Student: An arginine, with a long stalk to lean on and a charged tip to pair with, stands out on this site of the phage gp6-like head-tail connector protein from Azospirillum.

The target sequence is MPFVTLDEAKAHLRVDGADEDADIALKLAAAEELVGQSLGRPVPWSDGAGLPVPVPASVKAAALLILADLYANREGVAAGLSLADNPTLERLLSFHRKVSVA

The starting minibinder is HEEEEEEEKELEKELMNLIEDLMDAIYGLEDEDDLDEKMLKIIDAFADLIIKFATKPNGKKFMRIIFKYLNKAFDYYEELIEKLEEDDDDDDD

Structure prediction before any mutation:
């Protein structure tokens, strides 16, 4: 189930018009898949009571950052927001991976 | 145009004020029971900034600023966590 809308994705990329919608949607789906794999869980996920957890801003931001990298990679150069081996992406996701240190 | 310059200056000022508040919160972190919860809230606040400012004119500049301070915040947090791990892993021999 997607947790970032195409409209949100296009706003983040600052893309107007619909000419690239199919490509952006495909890259968005890939970004969302990568986020779920990094978290080790489906997104959205459920809490200990089985209720759906609202998707945190950090998770949505991570998907959008990956999308921006995929979108920019089309030119062979990340557009100043490169996320390849980017510690910022790992840091955004770290607290929502199935790790809770008590 | 002058309106765009005015808007960008106001956005940058707003961003720096919000970042200053977040950095104050980070530097106030201590070895306490709710450290991870506090850090999570600060990280989510940085994420809100990323989402909000990416759509603004000159958003790449604002993203670089946000990433700079987010990474500084994490550097401080990780130094604190390393001290906790040294206490737990005190047999390096």

Tutor: Two binder helices cover that site. Every structure and binding effect here is computed rather than measured.

Student: What happens with A47S, F67L and E78R in the binder?

Tutor: Ala47 sits against the target's Ala57 and Ser58, Phe67 against its Leu65 and Thr88, and Glu78 forms a salt bridge with that arginine, Arg91. The candidate is predicted to bind worse, and no reliable pose emerges. Facing Arg91 with another positive charge may hurt, but the swaps cannot be separated.

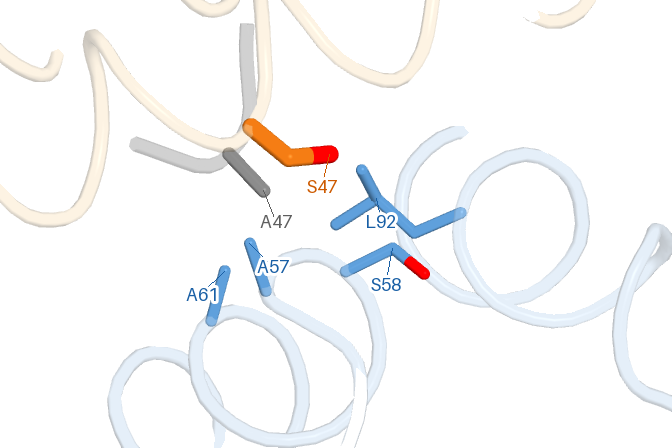
A47S is shown near Ala57 and Ser58, with the old side chain gray, the new one orange and target residues blue. Only one of the repeated predictions is pictured each time, with dashes for its possible hydrogen bonds; some don't hold up in repeat predictions, and the text doesn't count them.

Student: And A47Q alone?

Tutor: This replaces the methyl group resting on the target's Ala57 and Ser58. The predicted effect is strongly negative, leaving the pose uncertain. The helices probably approach too closely here to admit glutamine.

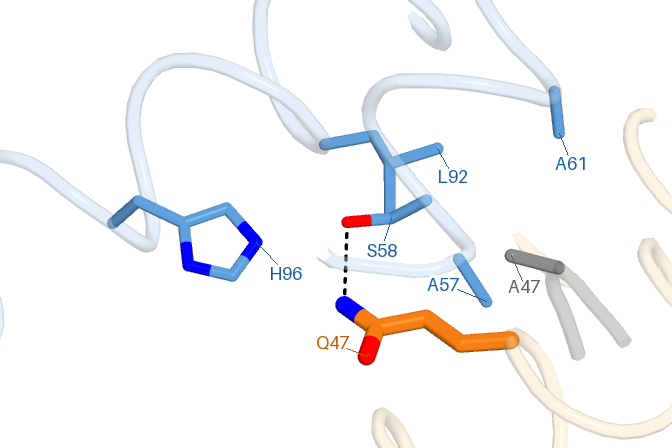
A47Q is shown with the target's Ala57, Ser58 and Ala61.

Student: How about T55Y, Y77E and E78W?

Tutor: Thr55, in a binder loop, touches the target's Ala11, Tyr77 lies on its Phe95, and Glu78 pairs with its Arg91. This candidate underperforms badly in silico. Without a dependable pose, I can only suspect the removal of an aromatic partner and a salt bridge together.

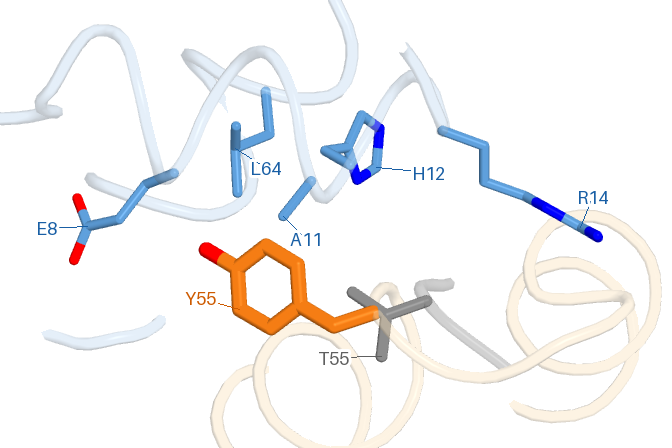
T55Y is shown near the target's Ala11, His12 and Arg14.

Student: What do A47V and E78D do?

Tutor: They alter the contact with the target's Ala57 and Ser58 and the bridge to its Arg91. They are predicted to destabilize the complex greatly, and the binder's placement is unclear. Branched valine may crowd the target, while aspartate keeps the charge but may lack the reach.

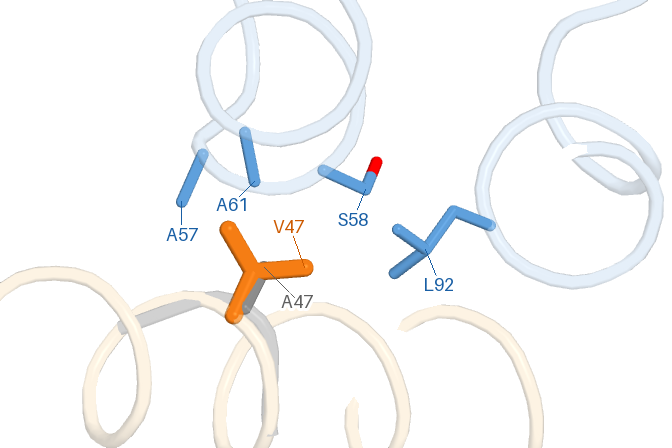
A47V is laid onto the earlier pose beside the target's Ala57 and Ser58.

Student: What about D48E with L70P?

Tutor: Asp48 only grazes the target's Ala57, while Leu70, in the binder's third helix, meets its Leu92. The pair is predicted to diminish binding sharply. No trustworthy pose results. Proline is the likelier cause, since it interrupts a helix's backbone hydrogen bonds.

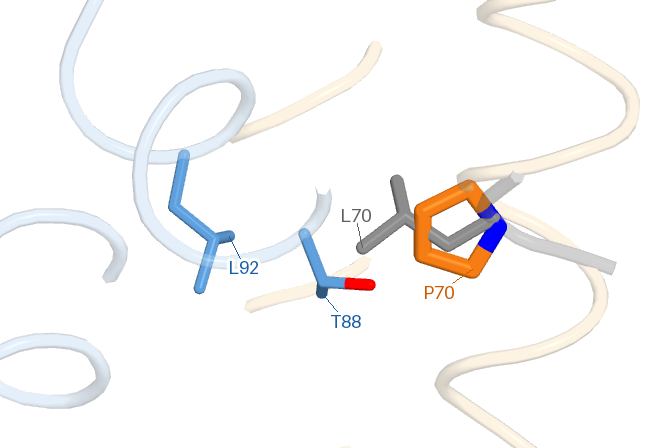
L70P is laid onto the earlier pose near the target's Thr88 and Leu92.

Student: And L70F?

Tutor: Again the starting point is leucine against the target's Leu92. This swap is predicted to boost binding, giving a new working design. Phe70 keeps Leu92 and also reaches the target's Thr88 and Arg91, so the broader ring probably fills space that leucine leaves open.

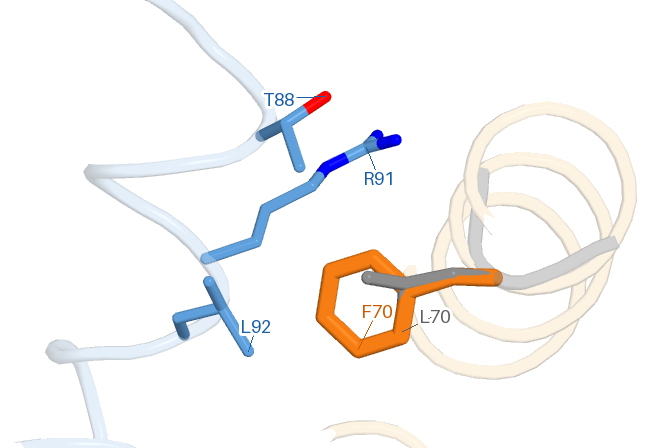
L70F is shown with the target's Thr88, Arg91 and Leu92.

Student: What comes of adding L40M, D48P and A54M?

Tutor: Leu40 covers the target's Phe95 and His96, Asp48 skims its Ala57, and Ala54 touches its His12. The predicted effect is negative. Met40 keeps both partners, Pro48 has no lasting contact, and Met54 trades His12 for the target's Leu64, Leu65 and Ala68. The binder's Thr55 picks up His12. Proline in the second helix may cost more than the new packing returns.

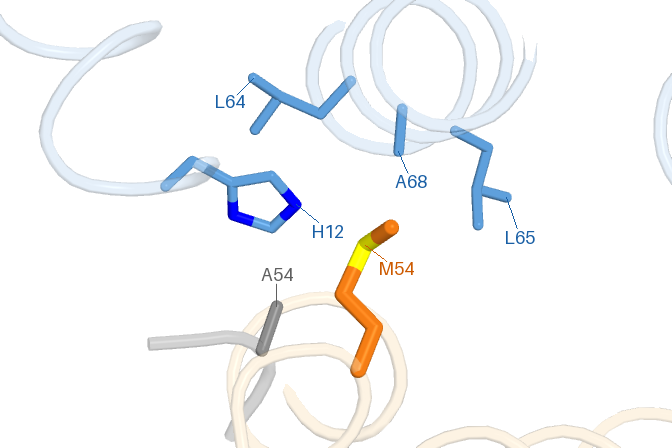
A54M is shown among the target's His12, Leu64, Leu65 and Ala68.

Student: How do I43L and I50P fare?

Tutor: Ile43 contacts the target's Leu92 and Phe95, and Ile50 its Ala61, Leu65 and Leu92. The candidate underperforms in silico. Leu43 retains only Phe95 and Pro50 holds nothing steadily. The binder's Met63 gains the target's His12, but Leu40 loses His96 and Ile51 loses Ala61, suggesting that proline disturbs packing along the helix.

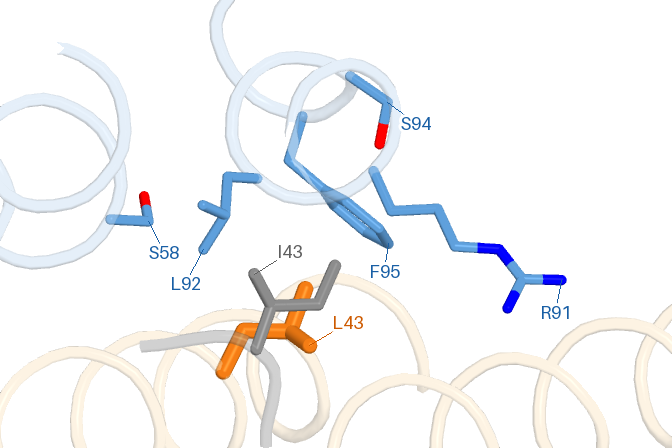
I43L is shown beside the target's Leu92 and Phe95.

Student: What about E5L, I43T and F67I?

Tutor: Glu5 has no regular target partner, Ile43 meets the target's Leu92 and Phe95, and Phe67 its Leu65 and Thr88. Together the swaps are predicted to stabilize the complex, and all three enter the working design. Leu5 stays off the target, Thr43 keeps Leu92, and Ile67 keeps Thr88. The binder's Asp36 loses Phe95 and its Ile50 loses Leu92. These thinner contacts do not explain the gain.

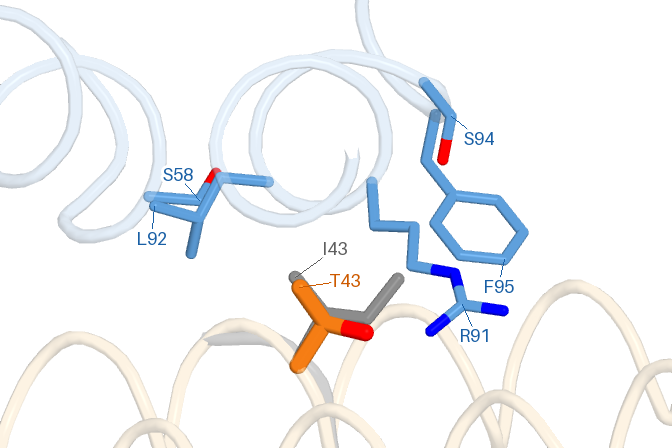
I43T is shown beside the target's Leu92 and Phe95.

Student: And T55R with F70Y?

Tutor: Thr55 touches the target's Ala11 and hydrogen-bonds through its backbone to the target's Arg14. Phe70 lies across the target's Thr88, Arg91 and Leu92. The candidate outperforms the working design in silico and replaces it. Arg55 keeps the same contacts, while Tyr70 adds a hydrogen bond to Arg91's backbone, although the binder's Ile50 loses Ala61. The hydroxyl may anchor the ring, but either swap could contribute.

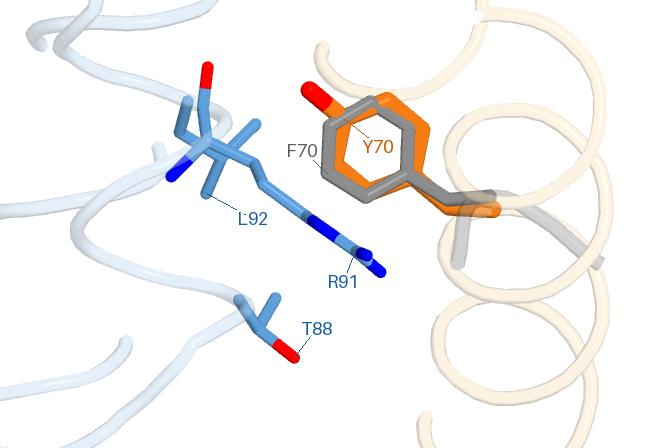
F70Y is shown with the target's Thr88, Arg91 and Leu92.

Student: What happens with I51Y and G59Y?

Tutor: Ile51 rests on the target's Ala57 and Ala61, while Gly59 has no consistent contact. The design is predicted to bind far worse. Tyr51 merely brushes the target's Glu8 and Leu64, and Tyr59 meets its Arg14. The binder's Ile50 regains Ala61, but Asp44 loses a hydrogen bond to the target's Ser58 backbone. The flat alanine patch may suit a compact side chain better than a long ring.

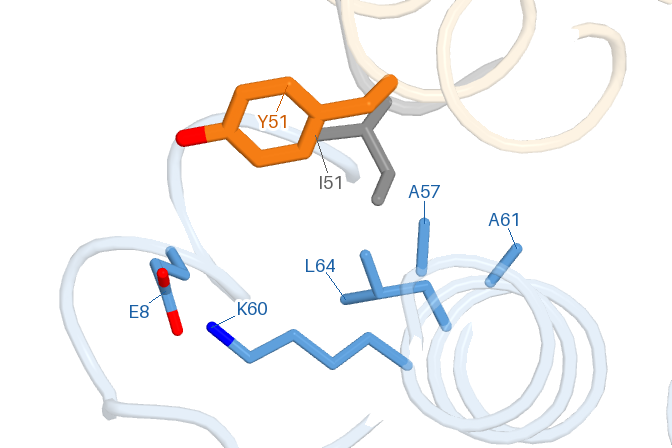
I51Y is shown near the target's Glu8, Ala57, Ala61 and Leu64.

Student: And H1S?

Tutor: His1, at the binder's tip, makes no sustained target contact. The predicted effect is positive, so Ser1 joins the working design. Serine makes none either, and the binder's Tyr70 loses the target's Thr88, so the contacts offer no explanation.

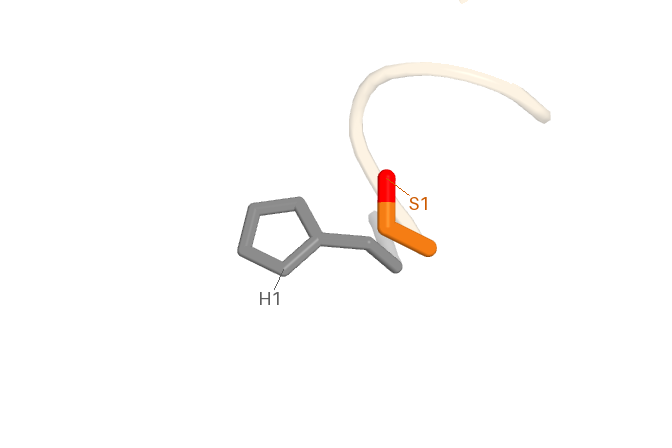
H1S is shown with no target residue close enough to draw.

Student: How about A47M, K56Q and Y77F?

Tutor: Ala47 faces the target's Ala57 and Ser58, Lys56 bonds through its backbone to the target's Arg14, and Tyr77 leans on its Phe95. The combination is predicted to diminish binding greatly, with no convincing pose. Crowding at position 47 would fit the glutamine result, though methionine is not isolated here.

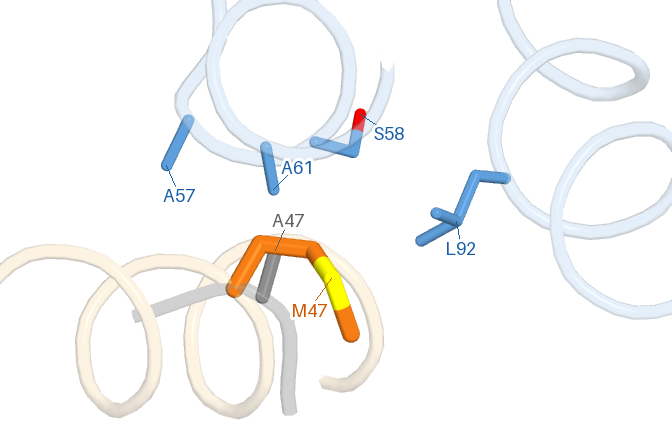
A47M is shown with the target's Ala57, Ser58 and Ala61.

Student: What do M63E, I67F and F74L do?

Tutor: Met63 touches the target's His12 and Leu65, Ile67 its Thr88, and Phe74 its Arg91 and Phe95. In silico, this candidate underperforms by a wide margin. Phe67 recovers Leu65, but Glu63 keeps only Leu65 and Leu74 only Arg91. The binder's Ala54 also loses His12, and Asn71 its backbone bond to Arg91. Placing a charge against leucine and uncovering Phe95 are both plausible costs.

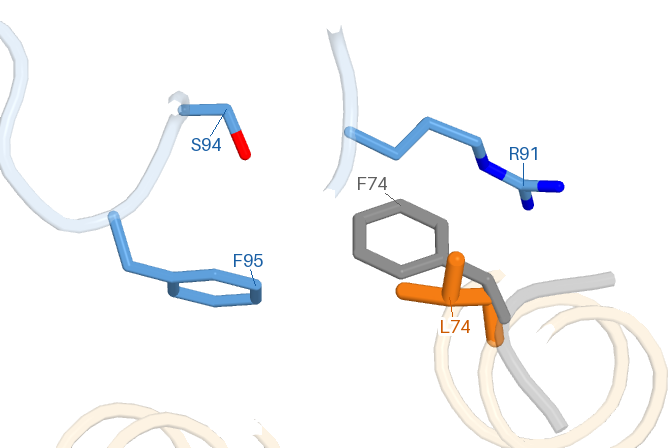
F74L is shown near the target's Arg91 and Phe95.

Student: What if R55T restores the threonine?

Tutor: Arg55 has the contact with the target's Ala11 and the backbone bond to its Arg14. Reverting is predicted to destabilize the complex. Thr55 keeps both, and the binder's Tyr70 even regains the target's Thr88. Arginine therefore seems useful in itself, perhaps through attraction to the target's nearby Glu8, though no salt bridge appears.

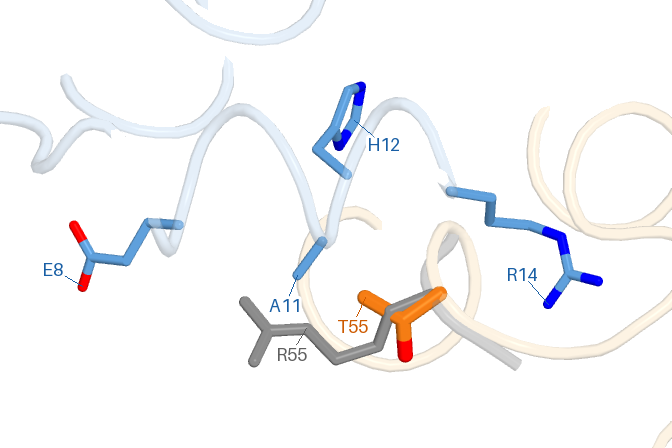
R55T is shown near the target's Glu8, Ala11 and Arg14.

Student: And R55T together with F74Y?

Tutor: Arg55 again starts against the target's Ala11 and Arg14, with Phe74 on its Arg91 and Phe95. This candidate is predicted to bind worse than the working design. Both positions keep their partners, and Tyr74 adds a hydrogen bond to the target's Ser94. That apparently cannot offset losing arginine, and the effect of tyrosine alone remains unknown.

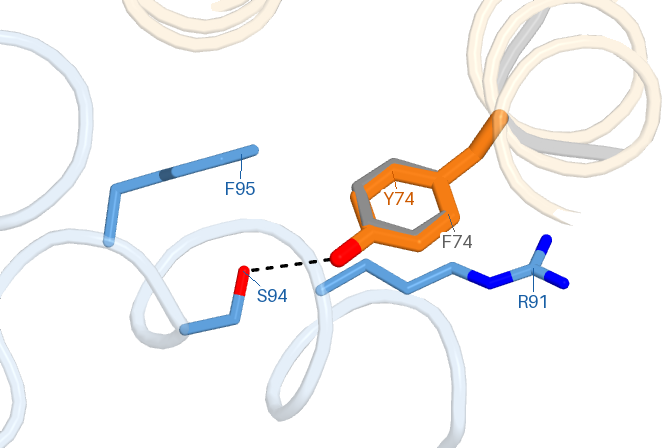
F74Y is shown with the target's Arg91, Ser94 and Phe95.

Student: What about I51K, Y70W and Y77G?

Tutor: Ile51 covers the target's Ala57 and Ala61, Tyr70 bonds to its Arg91 and lies against Arg91 and Leu92, and Tyr77 meets its Phe95. The predicted effect is heavily negative. The binder moves to a different pose, with Trp70 on the target's Ala22, Asp23 and Leu26 and hydrogen-bonded to Asp23. Lys51 scarcely reaches the target's Glu33, and Gly77 has no firm contact. Changing three anchors together probably undoes the original fit.

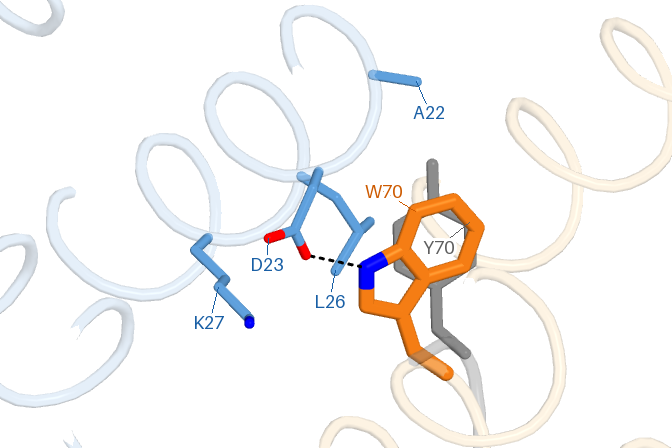
Y70W is shown near the target's Ala22, Asp23 and Leu26, with the old binder laid onto the new pose.

Student: Which design comes out best overall?

Tutor: The one carrying H1S, E5L, I43T, T55R, F67I and L70Y. It is predicted to bind far better than the start, with a confidently modelled interface.

Its sequence is SEEELEEEKELEKELMNLIEDLMDAIYGLEDEDDLDEKMLKITDAFADLIIKFARKPNGKKFMRIIIKYYNKAFDYYEELIEKLEEDDDDDDD

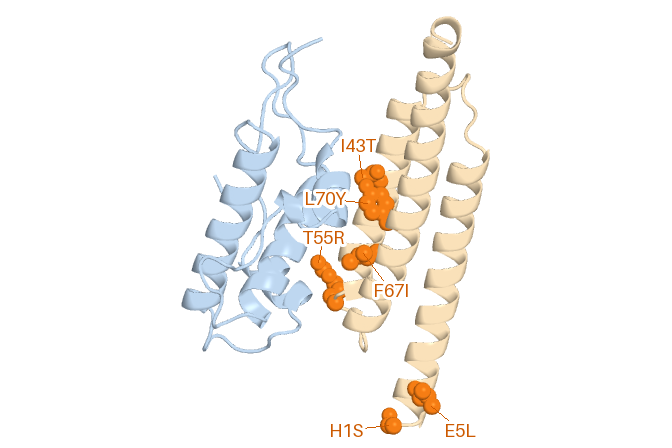
The final complex shows the target in pale blue, the binder in pale orange and the changed side chains as orange spheres.

Student: So what does this target want from a binder?

Tutor: The predictions favor surrounding the target's Arg91 with the binder's Tyr70 and Phe74 for packing, Asn71 for hydrogen bonds, and Asp75 and Glu78 for salt bridges. The target's Phe95 takes a largely hydrophobic cover from Met39, Leu40, Phe74 and Tyr77, joined in the final model by Thr43.

Elsewhere they favor a tiny Ala47 and a hydrogen-bonding Asp44 at the target's Ser58, Ile51 over its alanines, nonpolar Ile50 and Met63 on its Leu65, and arginine at binder position 55, whose loop holds the target's Arg14 through the backbone.

They disfavor enlarging position 47. With less certainty, since these swaps come in groups, they also disfavor proline in the contacting helices, replacing Glu78, long or charged residues at 51, and stripping aromatic rings away from the target's Phe95.